Biochemist: The target is a bacterial DUF86 domain-containing protein, and the binder is a 67-residue helical minibinder.

Target sequence: MTQHDDRVRIRHALDAARKILASTKSWSRKDLDLEQLPTLGLIRLLEVIGEAAAQVSVETQAAHPDVPWRKMTGLRHRLIHGYFNVNLDIVWDTIQEDLPPLIRSLDQALRTLGTD

Starting binder: SRARAIRKMKELLKVALKAISEGKSKKETIVITYQQYLKSADDDEDDEEEEMVVSFLIELFAYIKSQ

Predicted starting complex, target first:
Amino acid sequence: MTQHDDRVRIRHALDAARKILASTKSWSRKDLDLEQLPTLGLIRLLEVIGEAAAQVSVETQAAHPDVPWRKMTGLRHRLIHGYFNVNLDIVWDTIQEDLPPLIRSLDQALRTLGTD
Amino acid sequence: SRARAIRKMKELLKVALKAISEGKSKKETIVITYQQYLKSADDDEDDEEEEMVVSFLIELFAYIKSQ
Repeated sequence: MTQHDDRVRIRHALDAARKILASTKSWSRKDLDLEQLPTLGLIRLLEVIGEAAAQVSVETQAAHPDVPWRKMTGLRHRLIHGYFNVNLDIVWDTIQEDLPPLIRSLDQALRTLGTD
Repeated sequence: SRARAIRKMKELLKVALKAISEGKSKKETIVITYQQYLKSADDDEDDEEEEMVVSFLIELFAYIKSQ
């Protein structure tokens, strides 16, 4: 139904994921610090990923079940517990373990949608 | 847990078969089944449980498309 809008939303999530990886390429876990603006920016970009995924139509999600839509939309809940109670170990693990395969699956989905 | 993942897989199959029995199209069946999957989330699921359910879902959708 809104395939054009779905492509835009997938692009947003992909761009955010790529920016997070690029920004943290030389980092270790100890560089994550809630008192530092770069870390707050990374957390916001993770929220952008979840928000974008939530706006992708269920039809598009069902057509690409290899994309971890549910994990993406639940991302804020996993990372943030109350008033800035952010679990930085989970943030770090998400960046290192989840974002690379996410980028691949989103890129693949975007290519499929672009051929229509 | 493994048992919980199996229960979710069984429920997904039931939902898909019900949609088929109601005369829903392949696409409608896939969407209805995926919606049930989205509803079945548990806060304490681990990655292994999620991978089992997703792998099953992908195979189920391939089966539906082949009919």

What is the site like?

Structural biologist: The binder lies across two target helices and the loop between them. Target V58, A62, P65 and W69 offer nonpolar surface, E59 and D66 are acidic, and R70 and K71 are basic. The binder meets them mainly with its second and third helices and their connecting loop. Every structure here, and every gain, loss or tie, is a computational estimate rather than a measurement.

Biochemist: Each step starts from the best design so far, the baseline. The first swap is V31->K in binder helix 2, where valine rests against target V58 and E59. Is it better, worse or the same for binding?

Structural biologist: Worse, by prediction, so valine stays. Lysine forms a salt bridge with target E59 but leaves V58. An exposed charge pair may not repay the loss of compact nonpolar packing.

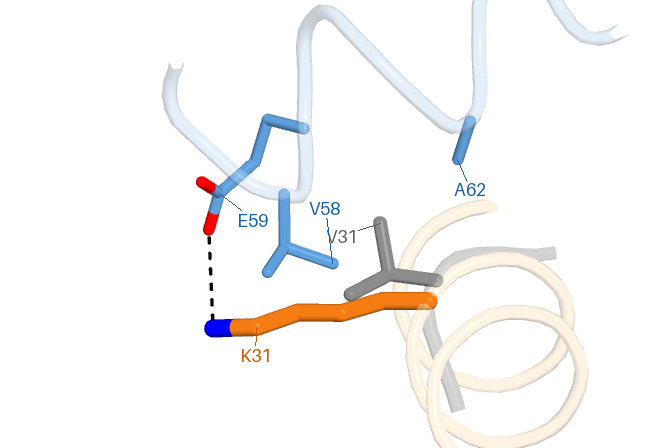
V31->K near target V58, E59 and A62, with the old side chain gray, the new one orange and target residues blue. Each close-up shows one of several predicted models, with close polar atoms joined by dashes; the text goes by what most predictions agree on, which may be fewer bonds.

Biochemist: In binder helix 3, F61 lies against target P65. Is F61->L harmful or helpful to the complex?

Structural biologist: Harmful in the model, and F61 stays. The variant has no reliable placement on the target, so contacts cannot explain the loss. Perhaps an aromatic face fits the proline ring better than a branched chain does.

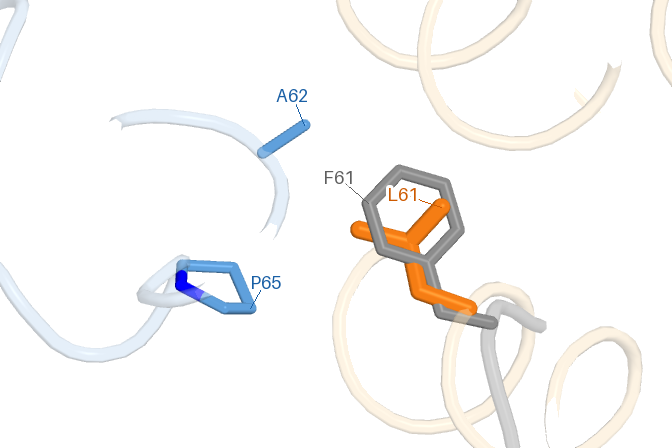
F61->L beside target A62 and P65.

Biochemist: Q35, in binder helix 2, contacts target V58. Does Q35->A hurt or help binding?

Structural biologist: It is predicted to help, and joins the baseline. Alanine only grazes target V58, but binder L38 now packs there, and binder K27 gains packing and a salt bridge with target E59. Removing a long polar side chain may let the helix settle more favorably.

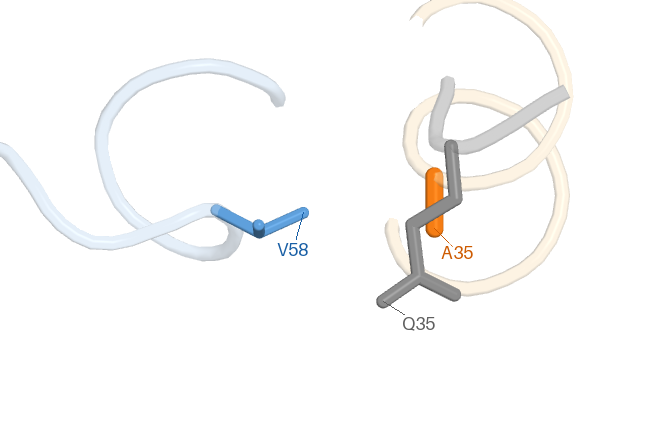
Q35->A beside target V58.

Biochemist: Binder L38, on the same helix, now touches target V58 and R70. True or false: the L38->E variant binds less tightly than the baseline.

Structural biologist: True, it is expected to bind far less tightly, so leucine remains. No dependable pose emerges. Although an arginine is nearby, this position probably needs nonpolar packing, and partly burying a carboxylate is costly.

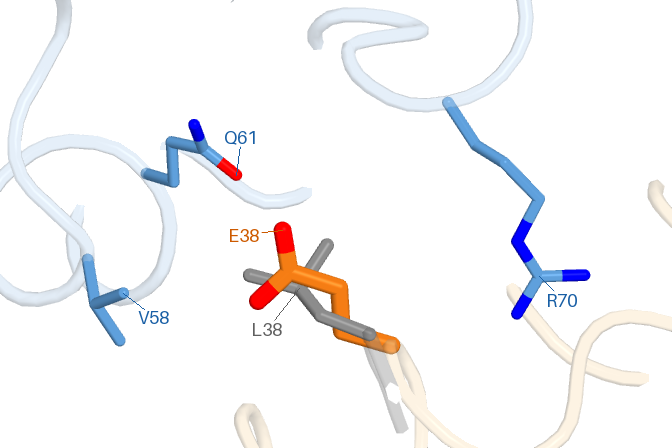
L38->E with target V58, Q61 and R70.

Biochemist: Y37, also in binder helix 2, leans on target R70 and hydrogen-bonds to it through the backbone. Is Y37->H better, worse or the same?

Structural biologist: Worse, as computed, and tyrosine stays. Histidine preserves those contacts and adds a hydrogen bond to target R70, but binder K27 loses target E59. The smaller ring may support the arginine less well, despite the extra bond.

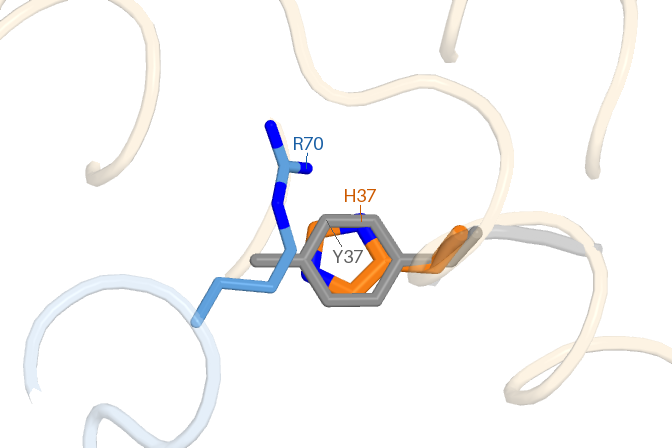
Y37->H beside target R70.

Biochemist: Binder F61 still rests on target P65. With A35 in place, is F61->L harmful or helpful?

Structural biologist: Very harmful, by prediction, and it is dropped. Again the binder cannot be placed with confidence. The gain at position 35 apparently does not make the aromatic ring dispensable.

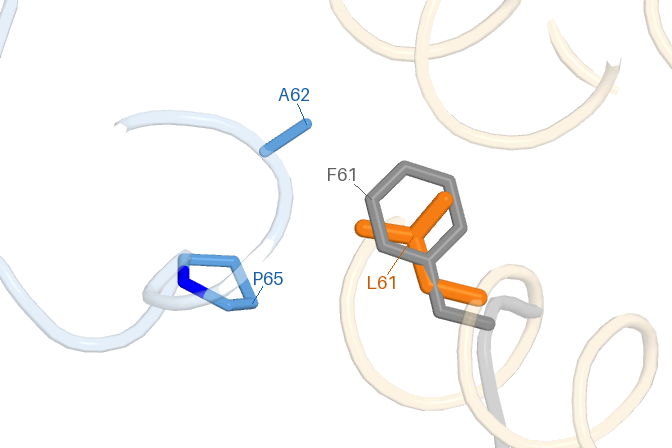
F61->L near target A62 and P65.

Biochemist: In this baseline, binder V31 sits against target E59. Say whether V31->H hurts or helps.

Structural biologist: It hurts predicted binding badly, so V31 remains. There is no trustworthy pose to inspect. Together with the lysine result, this suggests that larger, more polar side chains fit poorly here.

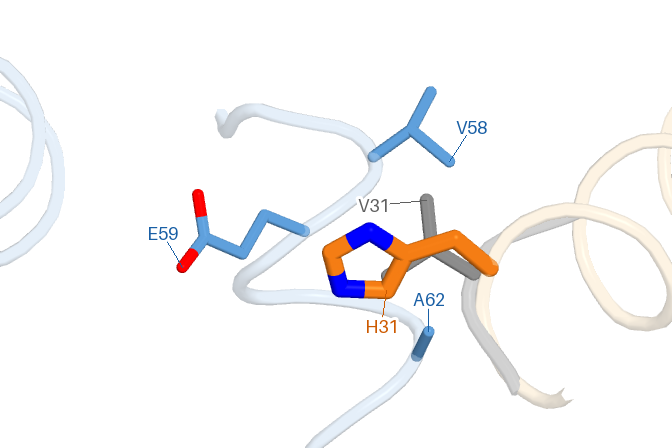
V31->H with target V58, E59 and A62.

Biochemist: F61->Q puts an amide where the binder's ring meets target P65. True or false: it binds less tightly.

Structural biologist: True in the model, and the baseline holds. Glutamine still touches target P65 and hydrogen-bonds to the backbone of target A62, while binder K27 parts from target E59. The new bond seems a poor substitute for the ring's broad surface.

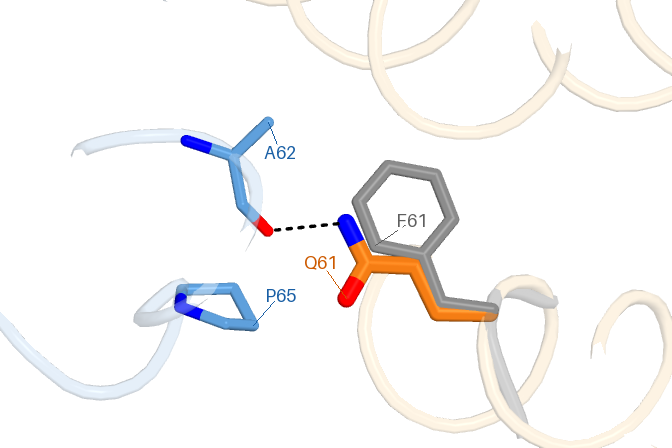
F61->Q beside target A62 and P65.

Biochemist: Back to binder Y37, with its packing and backbone bond to target R70. Is Y37->I better, worse or the same?

Structural biologist: Far worse, as computed, so it is discarded. The pose is uncertain. Isoleucine has no flat face to lay against an arginine, and its branching near the backbone may suit this helix poorly.

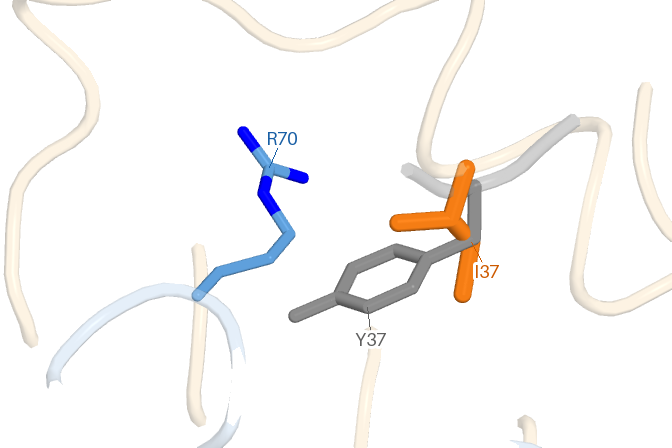
Y37->I beside target R70.

Biochemist: D47, in binder helix 3, forms a salt bridge with target K71. Is D47->I harmful or helpful?

Structural biologist: Strongly harmful, by prediction, and aspartate stays. Isoleucine finds no lasting target contact. Binder K27 also loses target E59, and binder L38 loses target V58, so the charge pair may help orient the whole binder.

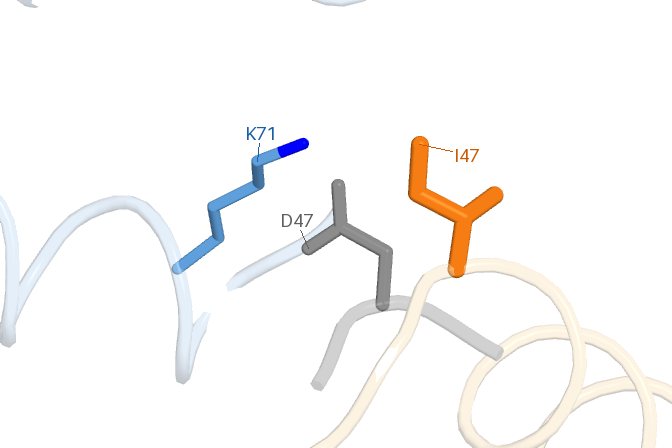
D47->I beside target K71.

Biochemist: Further along helix 3, binder V54 only brushes target P65. Does V54->R hurt or help?

Structural biologist: It helps modelled binding and is carried forward. Arginine hydrogen-bonds to the backbone of target P65 and D66 and lies against P68. Its length and hydrogen-bond donors probably let it engage loop carbonyls that valine cannot. The gain comes even though binder K27 loses its contacts with target E59.

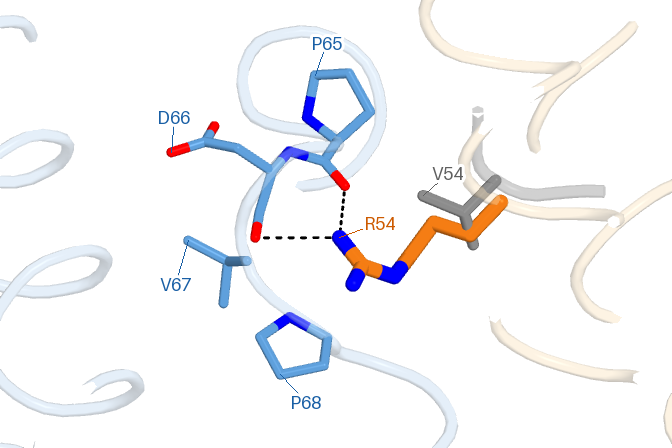
V54->R with target P65, D66, V67 and P68.

Biochemist: On this new baseline, F61->E replaces the binder's ring at target P65 with an acid. True or false: it binds less tightly.

Structural biologist: True, and the predicted loss is large, so F61 is kept. Glutamate still contacts target P65, but a hydrogen bond from binder S40 to target R70 disappears. A charge is probably hard to accommodate against this nonpolar patch.

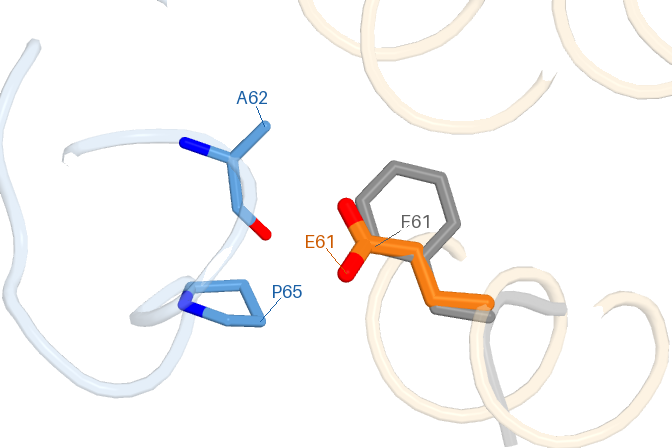
F61->E beside target A62 and P65.

Biochemist: F61->M keeps the binder nonpolar where it meets target P65. Better, worse or the same?

Structural biologist: Far worse in the model, and the baseline is unchanged. No convincing pose results. Since leucine and methionine both fall short, the shape and rigidity of the ring likely matter as well as its hydrophobicity.

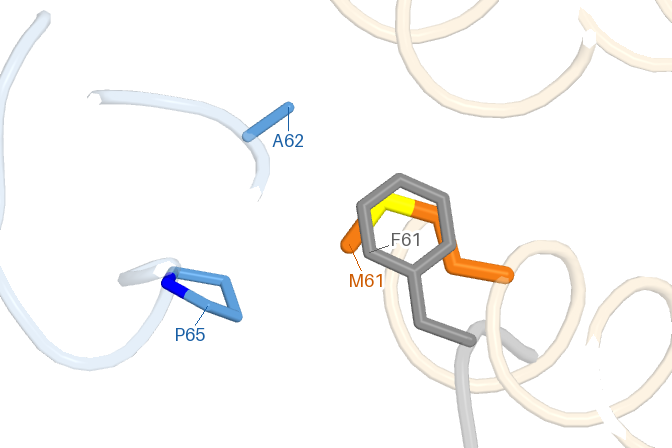
F61->M near target A62 and P65.

Biochemist: E45, in the binder's loop, has a salt bridge with target R70. Is E45->Q harmful or helpful?

Structural biologist: Neither; the prediction is roughly neutral, and E45 stays. Glutamine hardly reaches target R70, and binder L38 slips off target V58. This bridge may be expendable because binder E50 also pairs with that arginine.

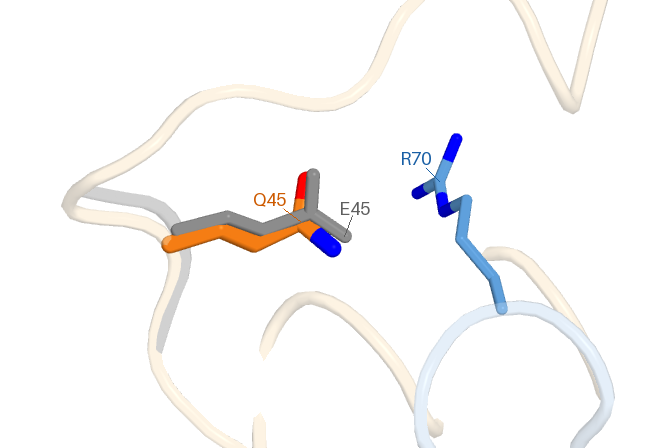
E45->Q beside target R70.

Biochemist: Y37->D puts an acid where the binder's tyrosine lies against target R70 and bonds to it through the backbone. Say whether it hurts or helps.

Structural biologist: It hurts computed binding greatly, and tyrosine remains. The variant has no reliable pose. Opposite charge alone seems insufficient: the histidine, isoleucine and aspartate results all fit a preference for a large aromatic side chain.

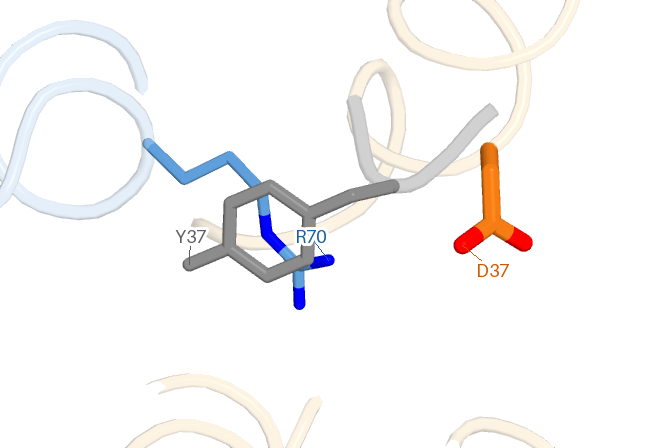
Y37->D beside target R70, with the variant laid onto the earlier design's pose.

Biochemist: E50, in binder helix 3, makes a salt bridge with target R70. True or false: E50->D binds less tightly.

Structural biologist: False; predicted binding is roughly equal, and the baseline keeps E50. Aspartate preserves the bridge, and binder R54 gains packing against target P65. The flexible target arginine can probably accommodate either acid's length.

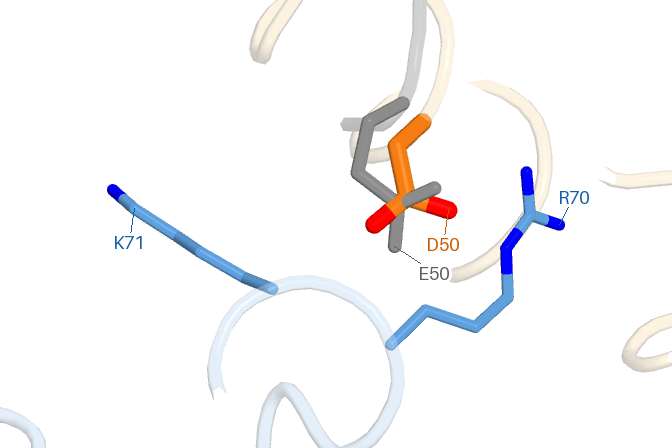
E50->D with target R70 and K71.

Biochemist: D42, in the binder's loop, has no consistent contact with the target. Is D42->Y better, worse or the same?

Structural biologist: Better, by prediction, and it enters the baseline. Tyrosine packs against target R70, G74 and R78, and the backbone of binder S40 gains a hydrogen bond to R70. The ring probably extends the interface by using the room beside glycine and lying along the arginines.

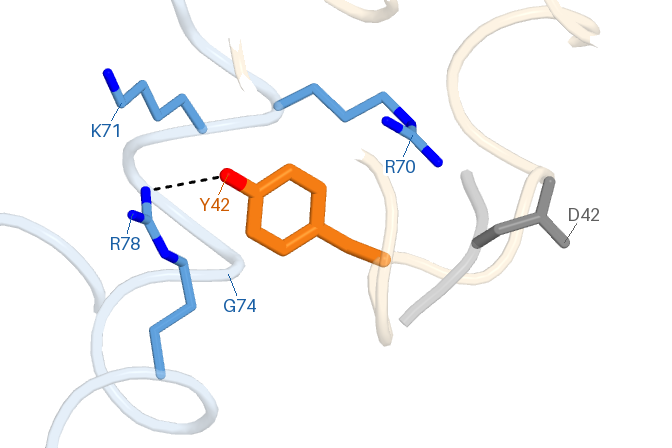
D42->Y with target R70, K71, G74 and R78, with the old binder laid onto the new pose.

Biochemist: Back in helix 2, binder L38 contacts target V58 and R70. Is L38->M harmful or helpful?

Structural biologist: Helpful in the model, so methionine is kept. It retains target R70 and trades V58 for W69. Its flexible, sulfur-containing chain may fit well against the tryptophan while keeping the position nonpolar. Binder D47 now sits near the like-charged target D98, but the design improves overall.

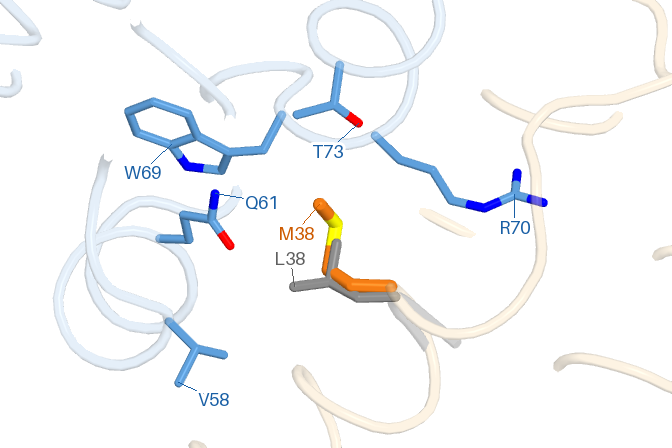
L38->M with target V58, Q61, W69, R70 and T73.

Biochemist: Binder R54 bonds to the backbone of target P65 and D66 and rests on P68. Does R54->V hurt or help now?

Structural biologist: It hurts predicted binding severely, so arginine stays. Valine loses those contacts and merely skims target P65. This reversal suggests that the hold on the target loop still matters with Y42 and M38 in the binder.

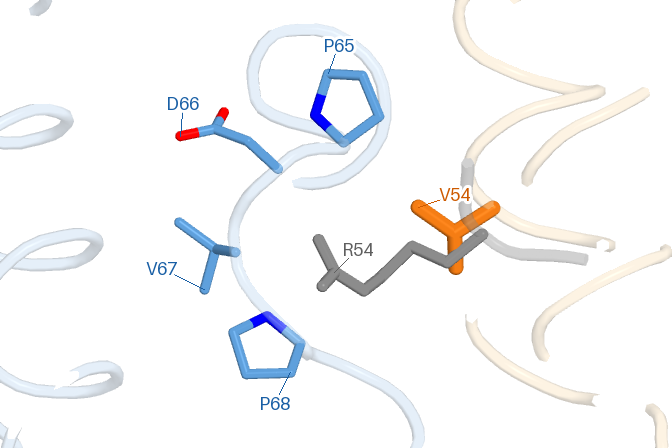
R54->V with target P65, D66, V67 and P68.

Biochemist: Which design is best overall?

Structural biologist: The one carrying Q35->A, L38->M, D42->Y and V54->R. It is predicted to be far better than the start, with a confidently modelled interface.

Final binder: SRARAIRKMKELLKVALKAISEGKSKKETIVITYAQYMKSAYDDEDDEEEEMVRSFLIELFAYIKSQ

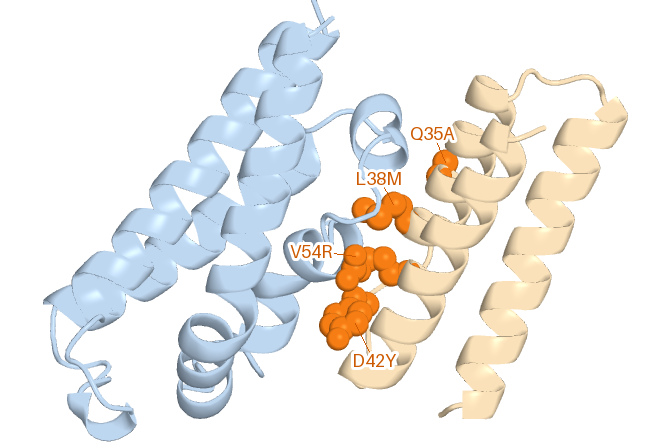
The final complex, with the target pale blue, the binder pale orange and side chains that differ from the start as orange spheres.

Biochemist: What does this target want from a binder?

Structural biologist: The predictions favor surrounding target R70 with packing and polar contacts. On the binder, that means tyrosines at 37 and 42, a nonpolar residue at 38, preferably methionine, and hydrogen bonds from the backbone at 37, 40 and 41. Either acid serves at 50, while the charge at 45 seems optional. Aspartate at 47, paired with target K71, is worth keeping.

Around target P65, they favor phenylalanine at binder position 61 and arginine at 54 to reach the loop backbone. Binder I30, Y34 and I58 also pack in this region, though no swap tests them. Near target V58 and E59, compact side chains fare best, with valine at binder position 31 and alanine at 35.

The swaps to avoid on the binder are acids at 37, 38 or 61, larger polar residues at 31, and aliphatic replacements for Y37, D47, R54 or F61. In these predictions, a new hydrogen bond or salt bridge does not make up for replacing a well-packed valine or aromatic ring.